The target is BrxF, a P-loop-containing protein of the BREX-3 system from Alphaproteobacteria.

Target sequence: MIDHRAAARDAKRLLDVTGMSGGKPVLLAGDDNDRRVTLAALSELVGVLPINLNVALAQTLIDSAGTRADVGAIIAAMEPASPVLLLDRIQILLLPQLRTNAIDVLCRVARRRAICASWPGRLEQGRLRYADPDHPECLDEDATRALVLDLSTNEGTYE

Starting minibinder: MELFLKGIFLLLEYAPTGDPKVKQLLKEAKKILKKAKNNEDVDEHAEEFYKKAKKIVKEVKKKQ

Predicted starting complex, target first:
């Protein structure tokens, strides 16, 4: 079993560094359950509840009656009293209808707020990838744009 | 959740027209989102919602 509490401590260390490195988002990469449980453990460590971004952003966009909003500004304004943002379920950022790059958005938010997001795509050969190249949802970005914690390697497993 | 969100974006494209059926279906989407505890709760409604959204948009397109 992956030690999700150890992974959460690692994520917290990365969050501490993001403030010093000028605004890189921390991304949890791995299968869905590991990302979710790790994010929950991190939530306990930092005392901040995760935001389901699929729900929260969709609600805001409906209230504004449009998709032309500055998505990064909307996210950066969420939970203004919180020292960090924990973003769960961010698939809405990958929908082509939003007309934005998910990594660009997360980087923009990270310049203003320390953020950790659950990454629903893959981490392959130093690349953050989502969907096939033939699909409109396709994303392929240099992983160095973020501080990526790879949960799939099991390097956090303890005996 | 993806299909449900696609339905929302489809409706939002036509929200500036002021069509009351578009507004009503977006209001329905807000109720579903408010009650949802997880993505699975939204997925139960997603196919029906998306079908309704496509039908309404098709009707709005005919008026243009």

All structures and binding outcomes here are predicted by computation; none has been measured.

## Design 1

In the binder, we change Leu12 to Val and Asn39 to Tyr, and computed binding goes down. Leu12, on the first helix, rests against target Leu61 and Ala65; the shorter valine reaches only Ala65. Tyr39, in a loop, keeps the contact with target Arg89 and adds hydrogen bonds to target Asn54 and Gln91. These may not repay the lost hydrophobic packing. The starting sequence remains the working design.

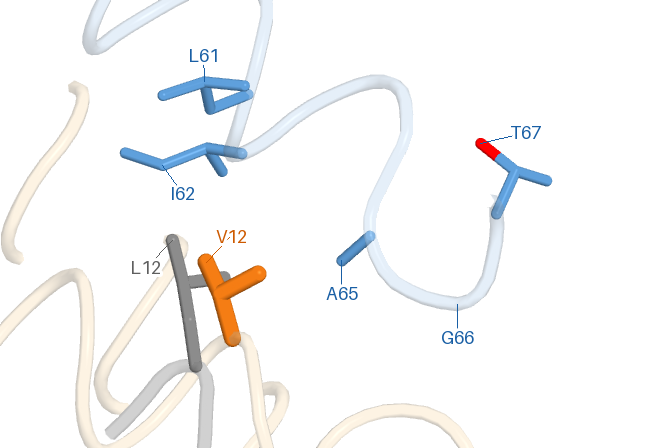
Leu12 to Val beside target Leu61 and Ala65, with the old side chain gray, the new one orange and target residues blue. These views use one predicted model apiece and draw its polar contacts as dashes; the discussion ignores those that don't recur across predictions.

## Design 2

With Leu5 to Asn and Lys30 to Asn, computed binding goes down sharply. Leu5, on the first helix, lies against target Asn54, Ile92 and Leu95. Asparagine hydrogen-bonds to the Asn54 backbone but puts a polar amide beside the hydrophobic pair. On the second helix, Lys30 gives up its packing on target Ile62 and its salt bridge to target Asp63 for a hydrogen bond to target Gln59. Either exchange could be costly.

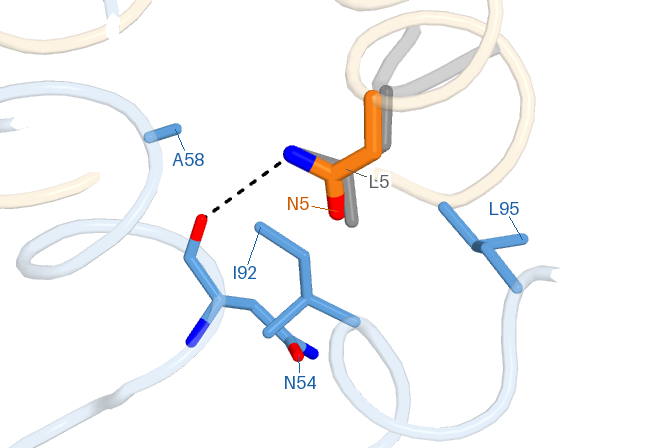
Leu5 to Asn, with target Asn54, Ile92 and Leu95.

## Design 3

Lys6 to Leu and Ile8 to Val together send computed binding down. Position 6 only grazes the target with either side chain. Val8 still meets target Ile62, though with less bulk, and binder Leu26 loses touch with that residue. Thinner cover over Ile62 may be the cause, outweighing a new salt bridge from binder Glu13 to target Arg99.

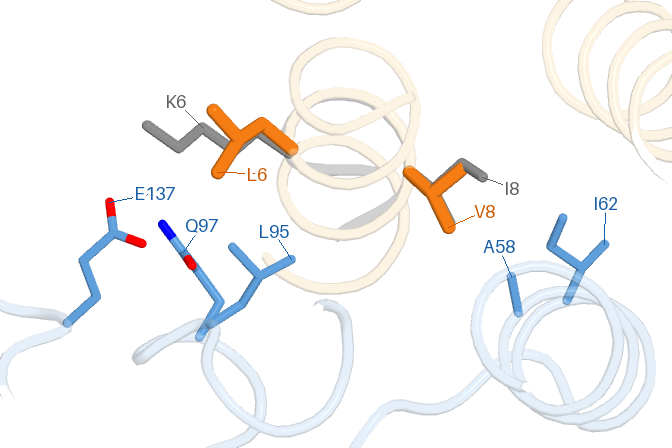
Lys6 to Leu and Ile8 to Val, with target Ile62, Leu95 and Gln97.

## Design 4

Next come Leu5 to Pro and Lys6 to Arg. Computed binding goes a long way down. Arg6 makes favorable-looking contacts, lying against target Leu95 and forming a salt bridge with target Glu137. Pro5, however, no longer reaches Leu95, and binder Met1 and Glu2 lose their packing too. Proline lacks a backbone NH and may disturb the start of the helix.

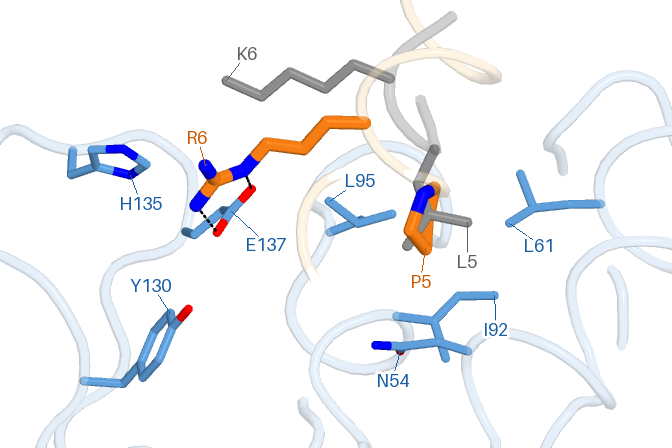
Leu5 to Pro and Lys6 to Arg, with target Ile92, Leu95 and Glu137.

## Design 5

For Leu12 to Ala with Asn39 to Leu, computed binding goes down steeply. Ala12 loses target Leu61 and only brushes target Ala65 and Gly66, while Leu39 trades target Arg89 for Asn54. The loss exceeds that with valine in design 1, suggesting that position 12 needs reach, although position 39 differs as well.

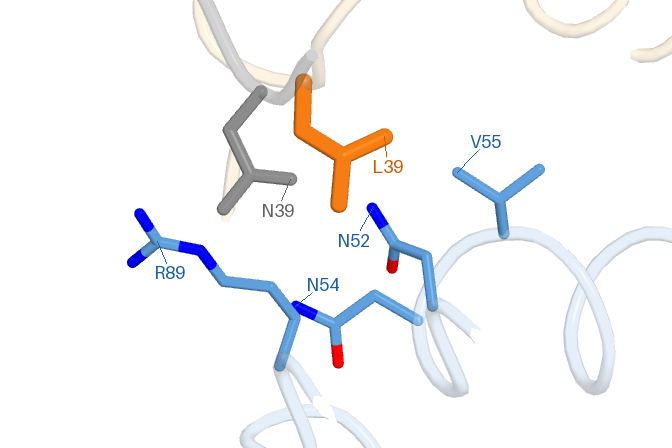
Asn39 to Leu, with target Asn54 and Arg89.

## Design 6

Changing Leu5 to Tyr and Leu33 to Lys takes computed binding far down. The complex can no longer be modelled reliably, so we have no new contacts to read. In the working design, Leu33 on the second helix sits against target Val55, Ala58 and Gln59. A charge on that largely nonpolar surface could be unfavorable, as could a bulky ring in the space of Leu5.

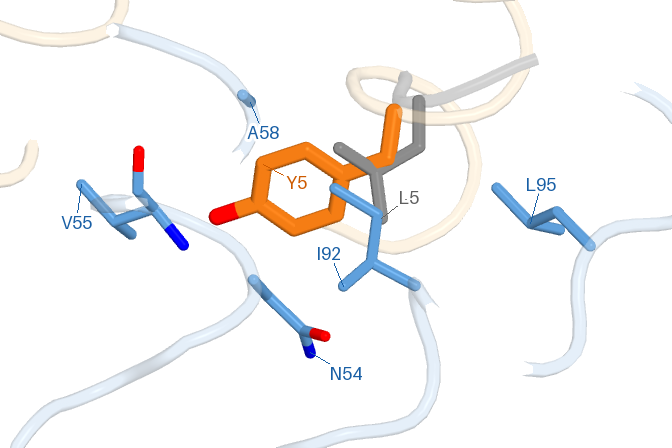
Leu5 to Tyr, with target Asn54, Ile92 and Leu95.

## Design 7

With Lys6 to Glu and Lys37 to Asn, computed binding goes up. Lys37, on the second helix, had no stable contact, whereas Asn37 settles against target Val55, which may help. Glu6 replaces a marginal lysine with a negative charge near target Glu137, normally a repulsive arrangement, so its contacts do not explain the gain. Both mutations are carried into the working design.

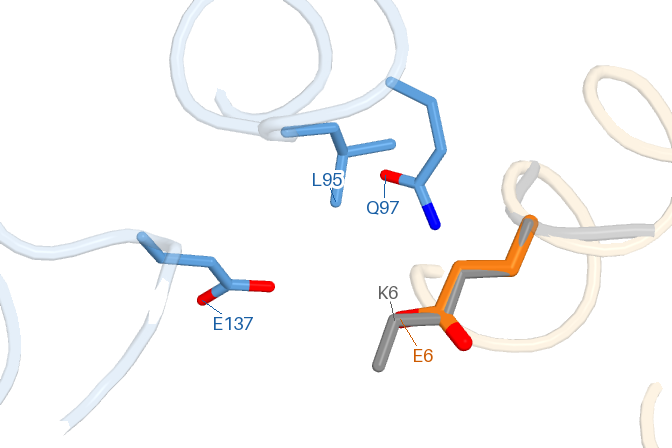
Lys6 to Glu, with target Leu95, Gln97 and Glu137.

## Design 8

Computed binding goes down heavily on changing Leu5 to Ala and Phe9 to Tyr. The binder's placement becomes too uncertain to assign contacts. Phe9, a helical turn from Leu5, had nestled among target Leu61, Ile92, Leu95, Gln97 and Leu98. Tyrosine may bring a hydroxyl into this mostly hydrophobic patch just as alanine removes much of the packing next door.

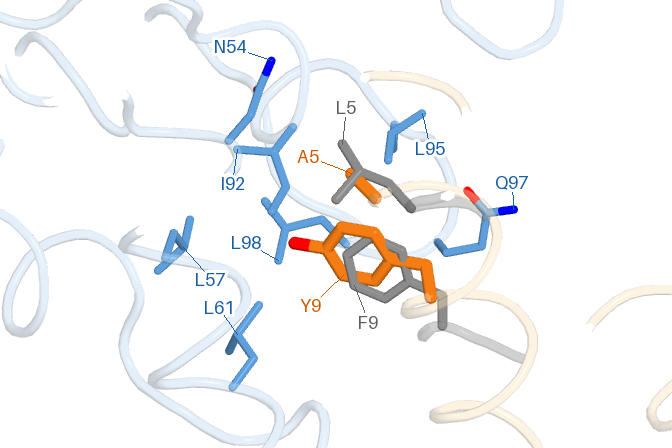
Phe9 to Tyr and Leu5 to Ala, with target Leu61, Ile92, Leu95 and Leu98.

## Design 9

The mutations are Leu26 to Ile and Leu33 to Glu, both on the second helix. Computed binding goes far down, and no dependable model of the complex emerges. Leu26 had leaned on target Ile62, and isoleucine at least preserves its hydrophobic character. Glu33 is the likelier culprit: like lysine in design 6, it offers a charge to the surface around target Val55 and Ala58.

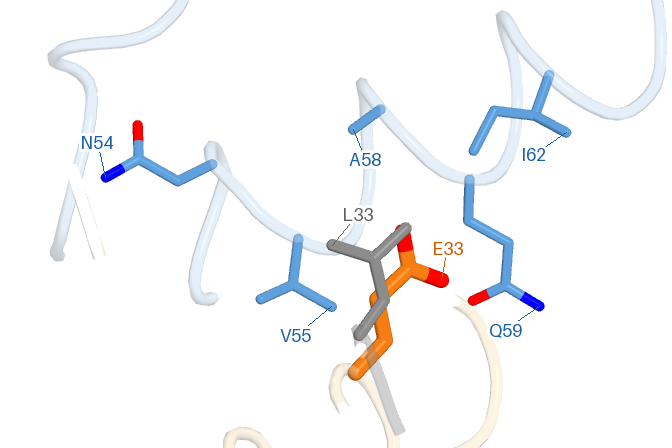
Leu33 to Glu, with target Val55, Ala58 and Gln59.

## Design 10

Pairing Phe9 to Val with Leu26 to Asn drives computed binding down sharply. Val9 retains target Gln97 and Leu98 but loses Leu61, Ile92 and Leu95, and binder Leu5 also slips off Leu95. Asn26 still touches target Ile62, but with a polar group. Both mutations plausibly leave the target's hydrophobic surface less well covered.

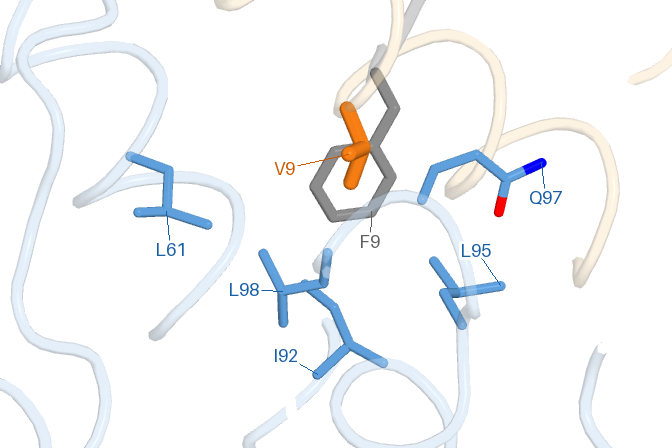
Phe9 to Val, with target Leu61, Ile92, Leu95, Gln97 and Leu98.

## Design 11

Now we change Phe9 to Leu and Asn37 to Gln, and computed binding goes up. Leu9 lets go of target Leu61 and Ile92 but holds Leu95, Gln97 and Leu98, while Gln37 stays on target Val55. Binder Leu5 loses Leu95, yet the nearby contacts look better: binder Glu6 leaves target Glu137 and hydrogen-bonds to Gln97, which binder Leu10 now touches too. This closer fit around Gln97 may explain the gain, though neither mutation is tested alone. Both join the working design.

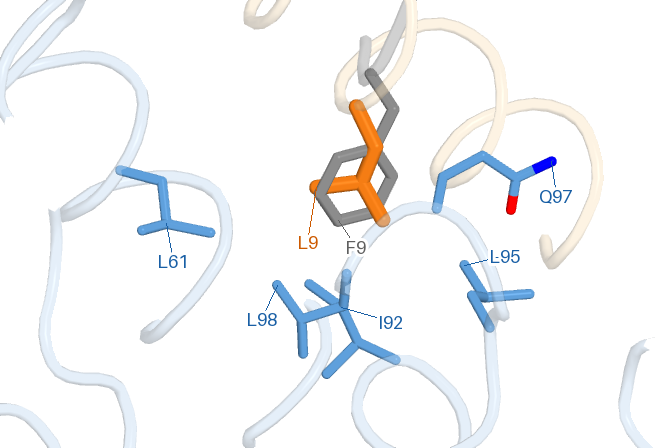
Phe9 to Leu, with target Leu95, Gln97 and Leu98.

## Design 12

After Glu2 to Arg and Lys34 to Ser, computed binding goes down. Glu2 had hydrogen-bonded to target Tyr130, despite lying near the like-charged Glu137. Arg2 instead touches target Leu95 and forms salt bridges with target Asp132 and Asp134. Position 34 only skims target Gln59 either way. Meanwhile, the Glu6 hydrogen bond and Leu10 contact with target Gln97 disappear, and Gln37 leaves target Val55. The new charge pairs may draw the binder out of a better position.

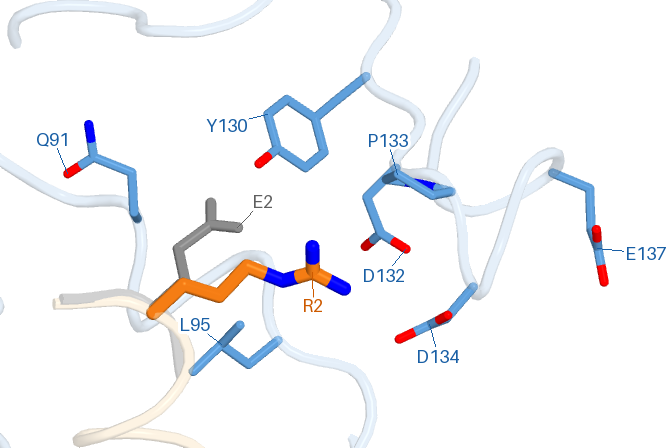
Glu2 to Arg, with target Tyr130, Asp132, Asp134 and Glu137.

## Design 13

Glu6 to Tyr and Leu9 to Asn bring computed binding far down. Tyr6 finds no lasting partner, forfeiting the hydrogen bond to target Gln97. Asn9 bonds to the backbone of Gln97 and still touches target Leu95, but loses Leu98. As in design 2, a backbone hydrogen bond seems a poor substitute for a well-packed leucine.

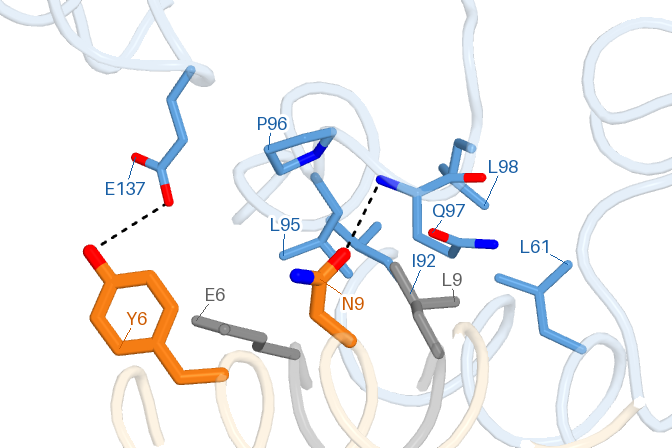
Leu9 to Asn and Glu6 to Tyr, with target Leu95, Gln97 and Leu98.

## Design 14

When we change Glu6 to Leu and Leu26 to Glu, computed binding goes down by a wide margin. Leu6 rests against target Gln97, but its side chain cannot hydrogen-bond, and binder Leu10 loses contact there. Glu26 hardly meets target Ile62. Each position appears to have received the chemistry better suited to the other.

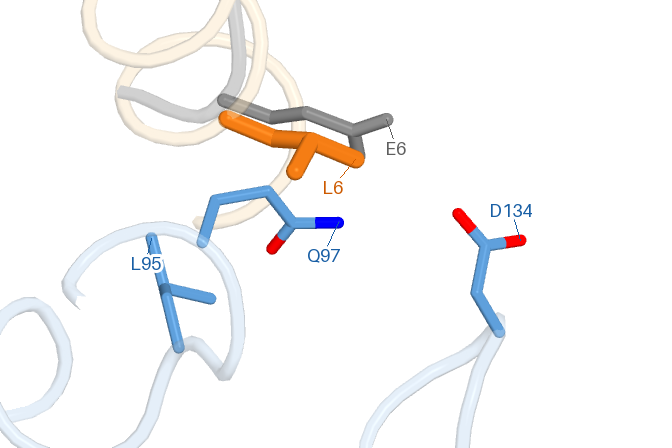
Glu6 to Leu, with target Leu95 and Gln97.

## Design 15

With Glu6 to Asn and Leu26 to Ile, computed binding goes down. The shorter Asn6 lies against target Leu95 without bonding to Gln97, and binder Leu10 again loses Gln97. Ile26 keeps the contact with target Ile62. The loss is milder than in design 14, which fits a preference for a hydrophobic residue at position 26.

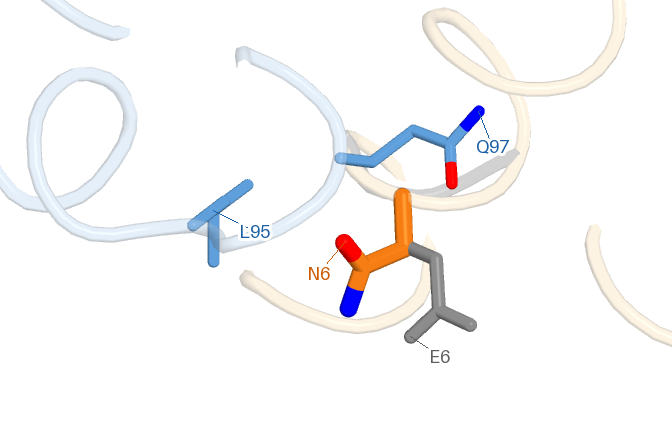
Glu6 to Asn, with target Leu95 and Gln97.

## Design 16

Leu9 to Val and Leu33 to Ala take computed binding steeply down. Val9 touches the same target residues as leucine, but binder Glu6 loses target Gln97 and binder Glu2 loses its bond to target Tyr130. Ala33 keeps only target Gln59, uncovering Val55 and Ala58. A new hydrogen bond from binder Gln37 to Gln59 apparently cannot offset these losses.

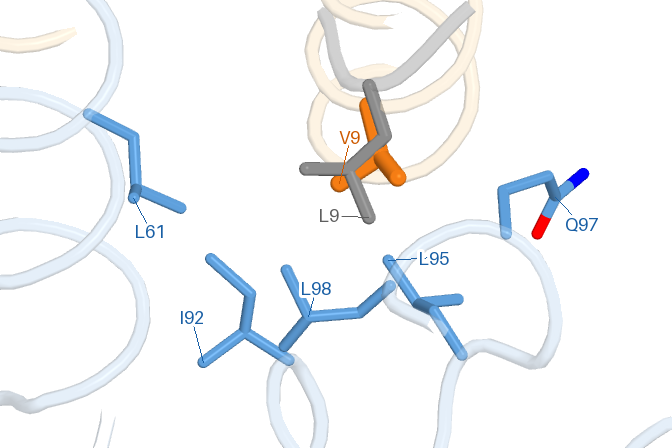
Leu9 to Val, with target Leu95, Gln97 and Leu98.

## What the predictions favor

Design 11 is the best overall, with a confidently modelled interface and computed binding far above the start. It carries Lys6 to Glu, Phe9 to Leu and Lys37 to Gln.

Final sequence: MELFLEGILLLLEYAPTGDPKVKQLLKEAKKILKKAQNNEDVDEHAEEFYKKAKKIVKEVKKKQ

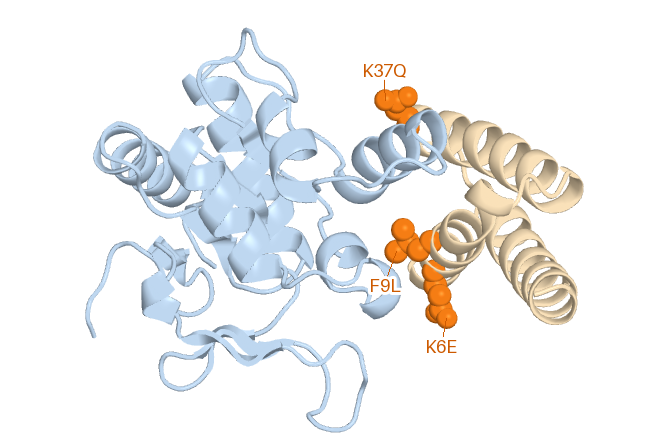
The final complex, with the target pale blue, the binder pale orange and side chains that differ from the start as orange spheres.

Because mutations always come in pairs, individual preferences are inferences. The predictions favor a hydrophobic face spanning both binder helices. On the first, Leu5 meets target Asn54 and Ile92, Leu9 meets Leu95 and Leu98, and Leu12 meets Leu61 and Ala65. On the second, Leu33 covers target Val55 and Ala58, while Leu26 joins binder Ile8 over target Ile62.

Around this face, they favor long polar side chains: binder Glu2 bonding to target Tyr130, Glu6 to Gln97, Glu13 to Arg99 and Lys30 to Asp63, with Gln37 resting on Val55.

The changes to avoid are shortening the core leucines, replacing them with polar or charged residues, and putting proline at position 5. In these predictions, an added hydrogen bond or salt bridge is seldom worth the loss of existing packing.